The starting design is an 84-residue helical minibinder for a helix-turn-helix domain-containing protein from Streptomyces. All structures and binding outcomes described here are computed, not measured.

Target sequence: MPTAGERDYERLATLARRRRAELGLALNDVNAKAGGLSNRTWQRVEKGLEIRETNYVKIDGLLQWAPGSCLLVLDGGDPVPVADAADAPGFQKSPIPLSPDERAEQAREAVQLALVGTAKGATAEEIRAWSDQAVQELRKRGLI

Starting binder sequence: SKEERIQELLNNIIEEIRESIDDEEDAEIIITLTEFGVEYLLKMPGSEKEQLEKLKEFAKTVAFFFDDDLVEVIEKTYNKFMAQ

This is the structural model for those sequences.
């Protein structure tokens, strides 16, 4: 959990920059305008600077995160990707699909959390190994 | 047997996931992860009831990352299964 009263702007900057790269988005005026922002506002987020509260939801939209994700990240949580951005037909809400690495990380996190909650005797090493195997099984089946 | 009961619940959950979610690829991902987790859970000690509860909780946690509505579907499937 995040420390009360302290927002982690550097964490948001890191995650936003990674997400932009995953989506193949250039940090430029054209893409910023598409999300209803100035390029400068977008640059501020990626530099770890505060922006106006009402603009965080626009950053969420640009990065294909659920509304409120930036604020969750600032409080120590994780962004919630738009889950329907995968390659699956009829699932896509945006023309930019989730990257294979992003889908793999989502699946890994899901399995890790599920194992932590259900396999009380497992070591961290075992949980990581099983999570890795689960991701590899998905890749073998062509699902990620 | 314990294994047969666990497989029966898993099959019921799989069927409900496929019927409840429009995205077949996400459904197959959730199902694959859940099937993989069951193999691990069966190696853990525990009563039949404990392992059935763990399967349900595992499936709910995995499904949550893809579709919040599946959490309730899985819980209802489990409750129906245990009432029989």
């Amino acid at each position: 959990m995040p420390t009360a009263g302290e927002r982690d702007y550097e964490r948001l900057a890191t995650l936003a920059r990674r997400r932009r790269a995953e989506l193949g988005l250039a940090l430029n005026d054209v893409n910023a305008k598409a999300g209803g922002l100035s390029n400068r506002t977008w640059q501020r987020v990626e530099k770890g600077l505060e922006i106006r509260e009402t603009n965080y939801v626009k950053i969420d939209g640009l990065l294909q995160w659920a509304p409120g994700s930036c604020l969750l990240v600032l409080d120590g949580g994780d962004p919630v990707p738009v889950a329907d951005a995968a390659d699956a037909p009829g699932f896509q809400k945006s023309p930019i699909p989730l990257s294979p690495d992003e889908r793999a990380e989502q699946a890994r996190e899901a399995v890790q959390l599920a194992l932590v909650g259900t396999a009380k005797g497992a070591t961290a090493e075992e949980i990581r190994a099983w999570s890795d195997q689960a991701v590899q099984e998905l890749r073998k089946r062509g699902l990620i | 047997s314990k294994e047969e009961r666990i497989q029966e619940l898993l099959n019921n959950i799989i069927e409900e996931i496929r019927e409840s979610i429009d995205d077949e690829e996400d459904a197959e991902i959730i199902i694959t992860l859940t099937e993989f987790g069951v193999e691990y859970l069966l190696k853990m000690p525990g009563s039949e009831k404990e392992q059935l509860e763990k399967l349900k909780e595992f499936a709910k946690t995995v499904a949550f990352f893809f579709d919040d509505d599946l959490v309730e579907v899985i819980e209802k499937t489990y409750n129906k299964f245990m009432a029989q």

The binder lays its second and third helices across a largely nonpolar surface near the target's C-terminus. From binder helix 2, I29, T32, L33, F36 and Y40 cover a patch that includes target V111, L115, W130, A134 and L138. From binder helix 3, F58, T61, F65 and F66 follow the target helix between Q106 and L115. Each step below alters the best design so far and is compared with it.

## Step 1: E25H and L41H

For E25H with L41H, predicted binding to the target is lower. The two sites lie near opposite ends of binder helix 2, where E25 only grazes target G142 and L143, and L41 rests against target T118. Histidine is more polar than leucine and may suit that contact less well. However, the variant cannot be placed reliably on the target, and neither substitution can be blamed alone. Both are dropped.

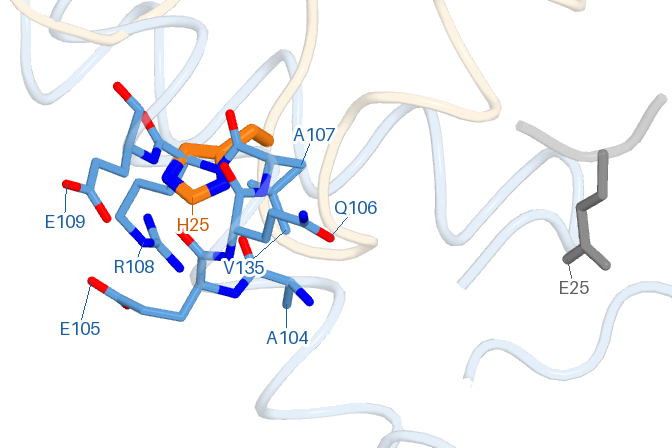
E25H overlaid on the earlier pose, with the old side chain in gray, the new one in orange, and target A104 to E109 and V135 in blue. The close-ups each come from a single predicted structure, whose polar contacts are dashed; the text counts only contacts that most of the models share.

## Step 2: E35Q

The short version for E35Q: likely no change in predicted binding. Binder E35, on helix 2, forms a salt bridge with target R141, whereas the uncharged glutamine hardly reaches that arginine. The bridge seems to contribute little, as is common for charge pairs that compete with water. E35 stays.

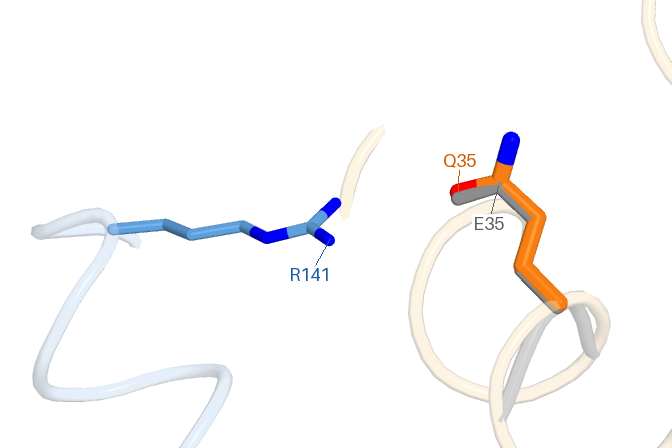
E35Q beside target R141, with the old binder overlaid on the new pose.

## Step 3: I21A

Judged against the best design so far, the I21A variant has a firmer predicted hold on the target. Position 21 lies in the loop after binder helix 1, and neither isoleucine nor alanine makes a lasting target contact there. The binder shifts on the target, though, and its F66 gains a contact with target R103. The benefit is therefore probably indirect, with the smaller side chain perhaps letting the helices settle differently. I21A is carried forward.

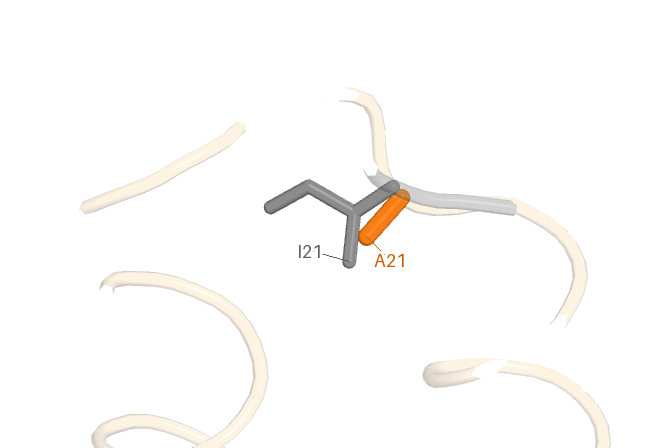
I21A with the old binder overlaid on the new pose and no target residue near enough to be drawn.

## Step 4: Y40L and T61I

With Y40L and T61I, computed binding is much lower. Binder Y40, on helix 2, lies against target L115, A119 and W130, while binder T61, on helix 3, meets target L113 and A114. Both replacements are hydrophobic, but they reshape the two contact helices at once, which may spoil the fit. No dependable model of the complex emerges to show which matters more, and neither is kept.

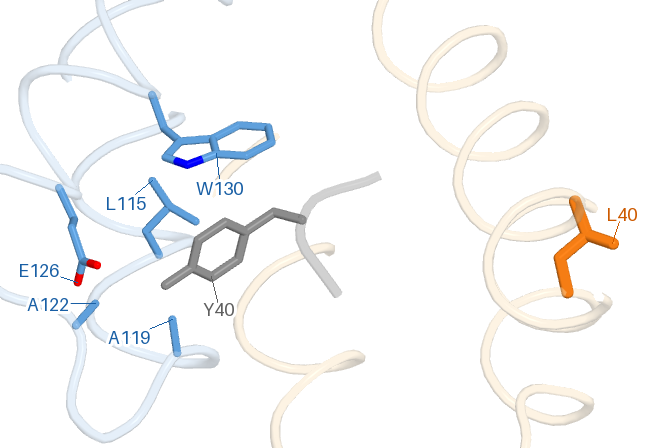
Y40L overlaid on the earlier pose among target L115, A119, A122, E126 and W130.

## Step 5: T32V and E39V

The prediction for T32V with E39V: likely much worse binding. On binder helix 2, T32 touches target L138 and R141 and hydrogen-bonds to the arginine, while E39 leans on target W130. Valine resembles threonine in shape but lacks its hydroxyl, and it has less reach than glutamate. It is also a modest helix former. Any of these could contribute, but the variant's placement is too uncertain to tell. The pair is discarded.

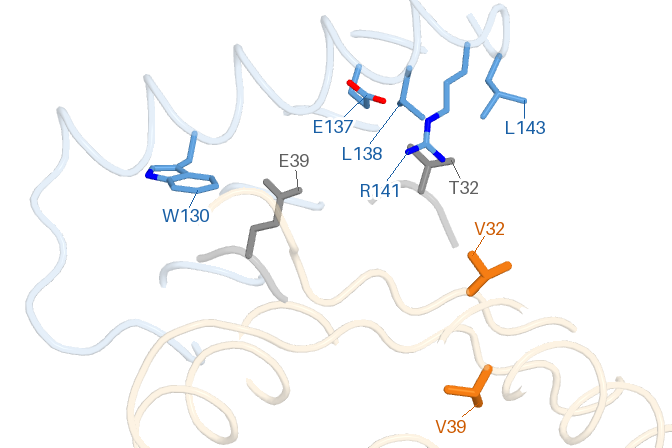
T32V and E39V overlaid on the earlier pose with target W130, E137, L138, R141 and L143.

## Step 6: F65L and D68W

The variant carrying F65L and D68W is expected to hold the target more loosely. Binder F65, on helix 3, spreads over target Q106, E109, A110 and L113. Leucine keeps the backbone hydrogen bond to target Q106 but packs against only E109 and A110. Binder position 68, on helix 4, has no regular target contact before or after.

Elsewhere, binder E39 loses target W130 and binder F66 loses target R103. Reduced coverage by the smaller leucine is a plausible cause, although the tryptophan could share responsibility. Neither substitution is kept.

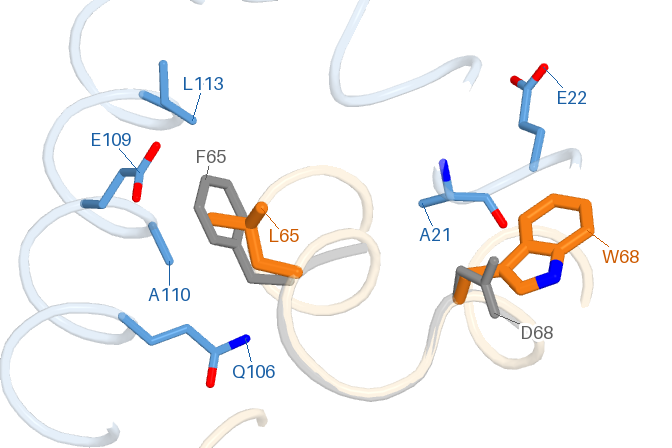
F65L and D68W with target Q106, E109, A110, L113, A21 and E22, the old binder overlaid on the new pose.

## Step 7: Y40I

For Y40I, predicted binding is far lower. The substitution removes the aromatic ring that lies against target L115, A119 and W130, and the variant finds no well-defined position on the target. A shorter, branched side chain may fill this site poorly as the binder currently sits, though there are no reliable new contacts to confirm it. The best design so far is unchanged.

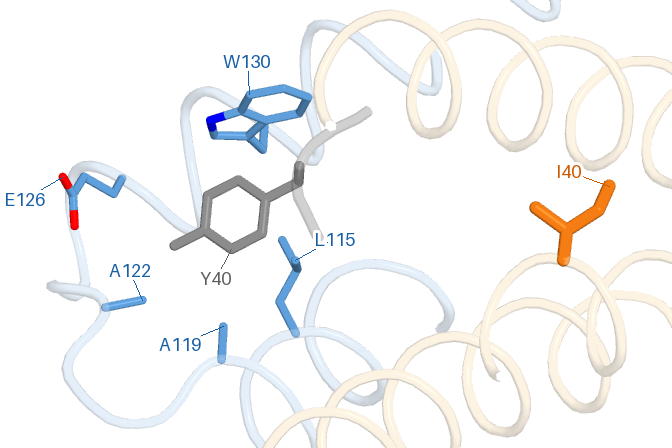
Y40I overlaid on the earlier pose near target L115, A119, A122, E126 and W130.

## Step 8: S20N

In short, S20N likely makes no difference to computed binding. Serine at this site on binder helix 1 has no persistent target contact, and asparagine just brushes target R40. A neutral result is reasonable for an exchange of small polar residues at the rim of an interface. The variant is set aside.

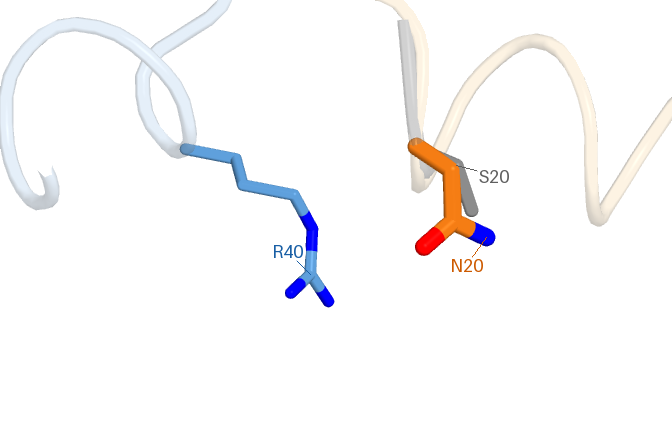
S20N near target R40, with the old binder overlaid on the new pose.

## Step 9: I29Q and E39I

Against the best design so far, I29Q with E39I gives a much looser modelled hold. On binder helix 2, I29 nestles against target L138 and L143, and E39 contacts target W130. Placing a polar amide against two leucines is probably costly, since they cannot replace its hydrogen bonds to water. Yet binder E39 also changes, as in step 5, and the variant has no trustworthy bound structure, so the cause remains open. Both substitutions are dropped.

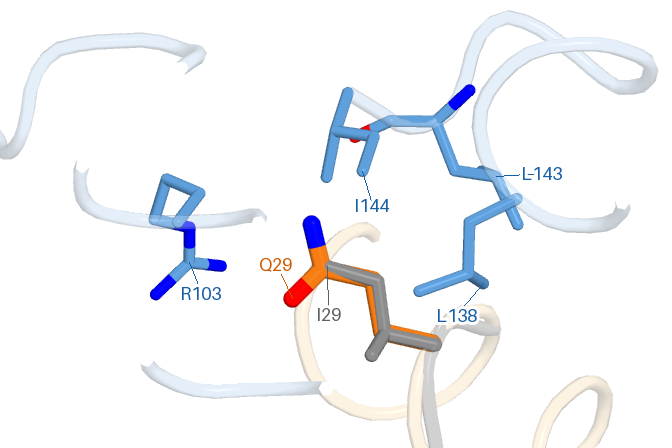
I29Q overlaid on the earlier pose with target R103, L138, L143 and I144.

## Step 10: S20N and Y40I

For S20N and Y40I together, predicted binding is higher. Binder I40 retains the tyrosine's contacts with target L115 and W130 but not A119, while binder N20 makes no stable contact. The binder shifts, bringing its M44 onto target W130 as its E39 leaves that residue. Binder L33 also loses target A134, and binder F66 loses target R103.

Singly, S20N is neutral and Y40I is strongly unfavorable, so their effects do not add. The methionine may make up for the missing ring in the shifted pose, but the contacts do not explain the asparagine's role. Both substitutions are carried forward.

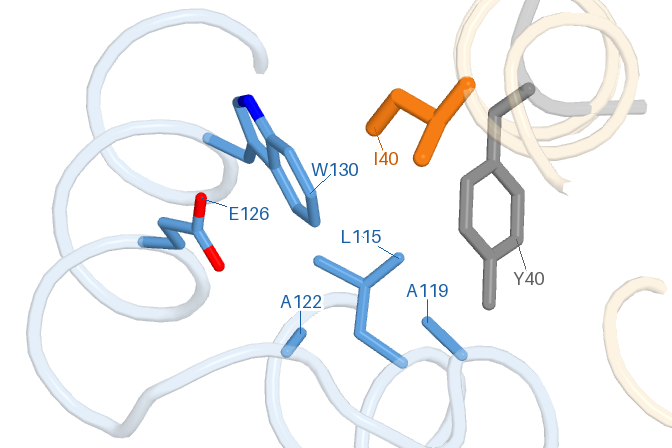
Y40I among target L115, A119, A122, E126 and W130.

## Step 11: F64W and D67Q

The computed verdict on F64W with D67Q: likely much worse binding. Neither binder F64, on helix 3, nor D67, in the following loop, consistently touches the target, and the variant cannot be positioned with confidence. The contacts therefore offer no explanation. A bulkier ring or a lost loop charge might disturb the binder's own structure around F65 and F66. Neither substitution is kept.

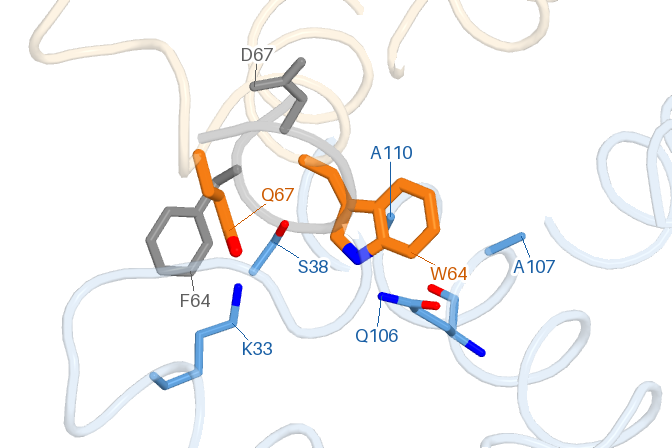
F64W and D67Q overlaid on the earlier pose with target K33, S38, Q106, A107 and A110.

## Step 12: V38K and F66Y

With V38K and F66Y, the predicted hold on the target is firmer. Binder F66, at the end of helix 3, lies against target Q106 and A107. Tyrosine stays against Q106 and forms a hydrogen bond to the backbone of A107, while binder L33 regains target A134. Position 38 on binder helix 2 has no sustained target contact as valine or lysine.

The new hydrogen bond may help, but so may lysine, which favors a helix more than valine does and changes the binder's charge. The two are carried forward together.

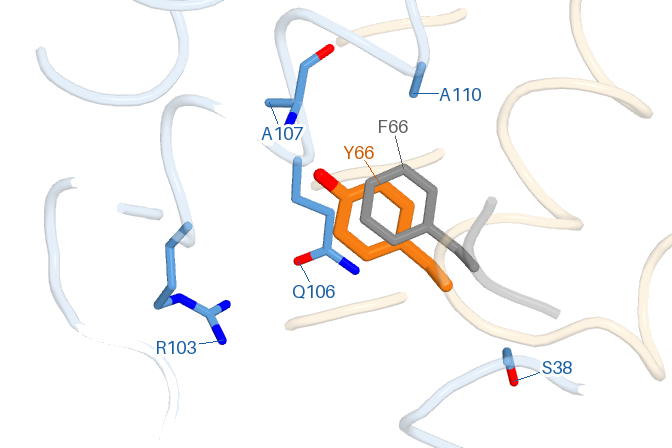
F66Y with target S38, R103, Q106, A107 and A110.

## Step 13: E28L

For E28L, modelled binding is steady. Glutamate and leucine at this position on binder helix 2 both rest on target L143. The carbon stem of glutamate may already supply what this contact needs, leaving little to gain from a more hydrophobic residue. E28 stays.

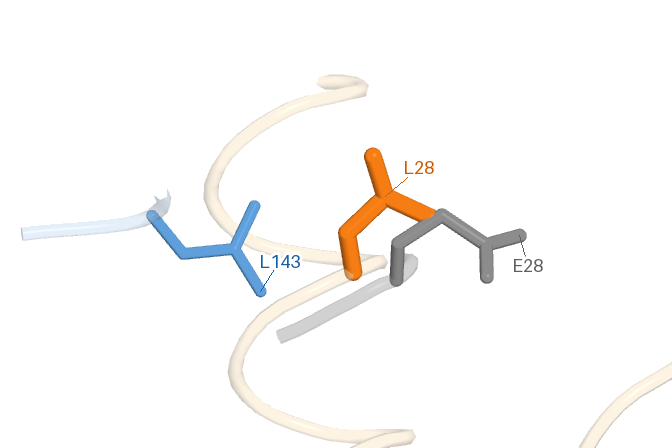
E28L beside target L143.

## Step 14: Y66F and D68P

The short version for Y66F with D68P: likely little change in predicted binding. Binder F66 gives up the hydrogen bond to the backbone of target A107 and, in a shifted pose, lies against target R103, Q106 and A107. On binder helix 4, D68 by now hydrogen-bonds to target T41, a contact that proline loses. Either these bonds are worth little or the new packing offsets their loss. The variant is not adopted.

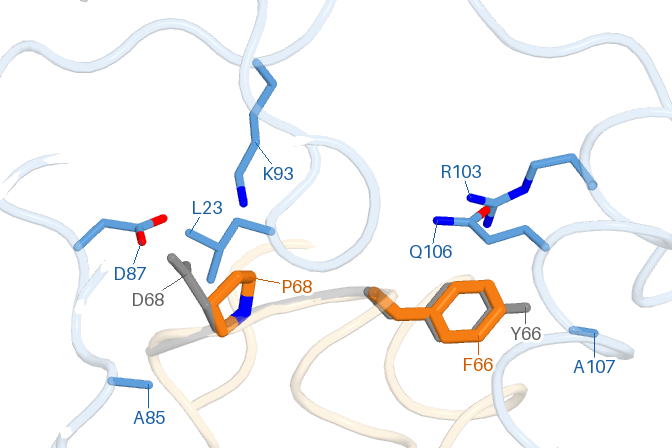
Y66F and D68P with target residues including R103, Q106 and A107, the old binder overlaid on the new pose.

## Step 15: E39K and Y66F

Compared with the best design so far, E39K with Y66F gives a predicted hold neither firmer nor looser. Binder position 39 now has no lasting target contact with either charge. Binder F66 again loses the tyrosine's hydrogen bond, but it touches target Q106 and A107 and makes a backbone hydrogen bond to target R52. Binder N20 gains packing and a backbone hydrogen bond with target R40, and binder A21 gains a backbone hydrogen bond with target S38.

The tyrosine hydroxyl again appears dispensable, though the added contacts may be compensating. Neither substitution is kept.

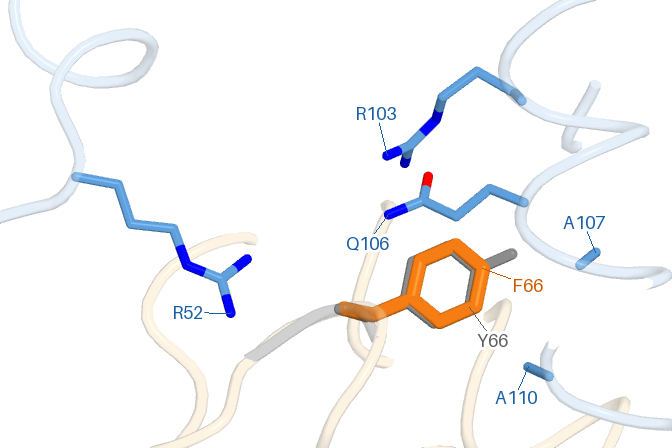
Y66F with target R52, R103, Q106, A107 and A110, the old binder overlaid on the new pose.

## Step 16: L41A and D67V

For L41A with D67V, expected binding is lower. Alanine on binder helix 2 no longer reaches target T118. Binder K54 loses that threonine too, although binder F58 picks it up. In the binder loop, position 67 trades a glancing contact with target S38 for one with target R52. Binder L33 also parts from target A134, and binder Y66 loses its hydrogen bond to target A107.

Together with step 1, this suggests that the leucine's bulk is useful, but neither step isolates it. Both substitutions are dropped.

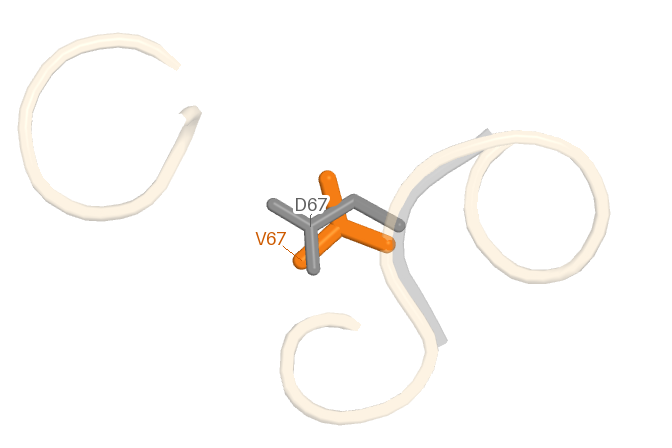
D67V with the old binder overlaid on the new pose and no target residue near enough to be drawn.

## The resulting design

The best design overall comes from step 12 and carries S20N, I21A, V38K, Y40I and F66Y. It is predicted to bind far better than the start, and its interface is modelled with confidence.

Final binder sequence: SKEERIQELLNNIIEEIRENADDEEDAEIIITLTEFGKEILLKMPGSEKEQLEKLKEFAKTVAFFYDDDLVEVIEKTYNKFMAQ

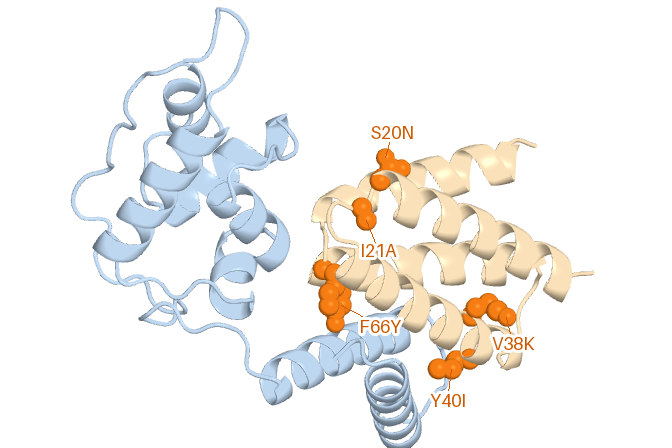
The whole final complex, with the target in pale blue, the binder in pale orange and the side chains that differ from the start as orange spheres.

The predictions favor a continuous, mostly nonpolar face built from two helices. On binder helix 2, aliphatic I29 and L33 cover target L138 and its neighbors, aromatic F36 meets target W130, and L41 reaches target T118. Binder T32 adds both packing and a hydrogen bond at target R141. On binder helix 3, F58, the small T61 and F65 cover the target helix from E109 to L115, and either tyrosine or phenylalanine appears to serve at position 66. Binder L33, F36 and F58 are never varied, so their importance rests on modelled contacts alone.

Binder position 40 calls for a side chain that packs against target L115 and W130, but the choice depends on context: isoleucine is favored only alongside N20. Nearby in sequence to that asparagine, alanine is favored over isoleucine at binder loop position 21.

At the rim, binder D22, D26, D68 and D69 meet a polar, arginine-rich target region comprising R40, T41, R44, R52 and N55. Elsewhere on the edge, neutralizing binder E35 or making binder E28 hydrophobic has little predicted effect. The predictions argue against polar residues at binder positions 29 and 41, smaller ones at 41 and 65, nonpolar replacements for T32 and T61, and changes to F64 and D67. Each of these cautions comes from paired substitutions, so it applies most securely to the pair that was tried.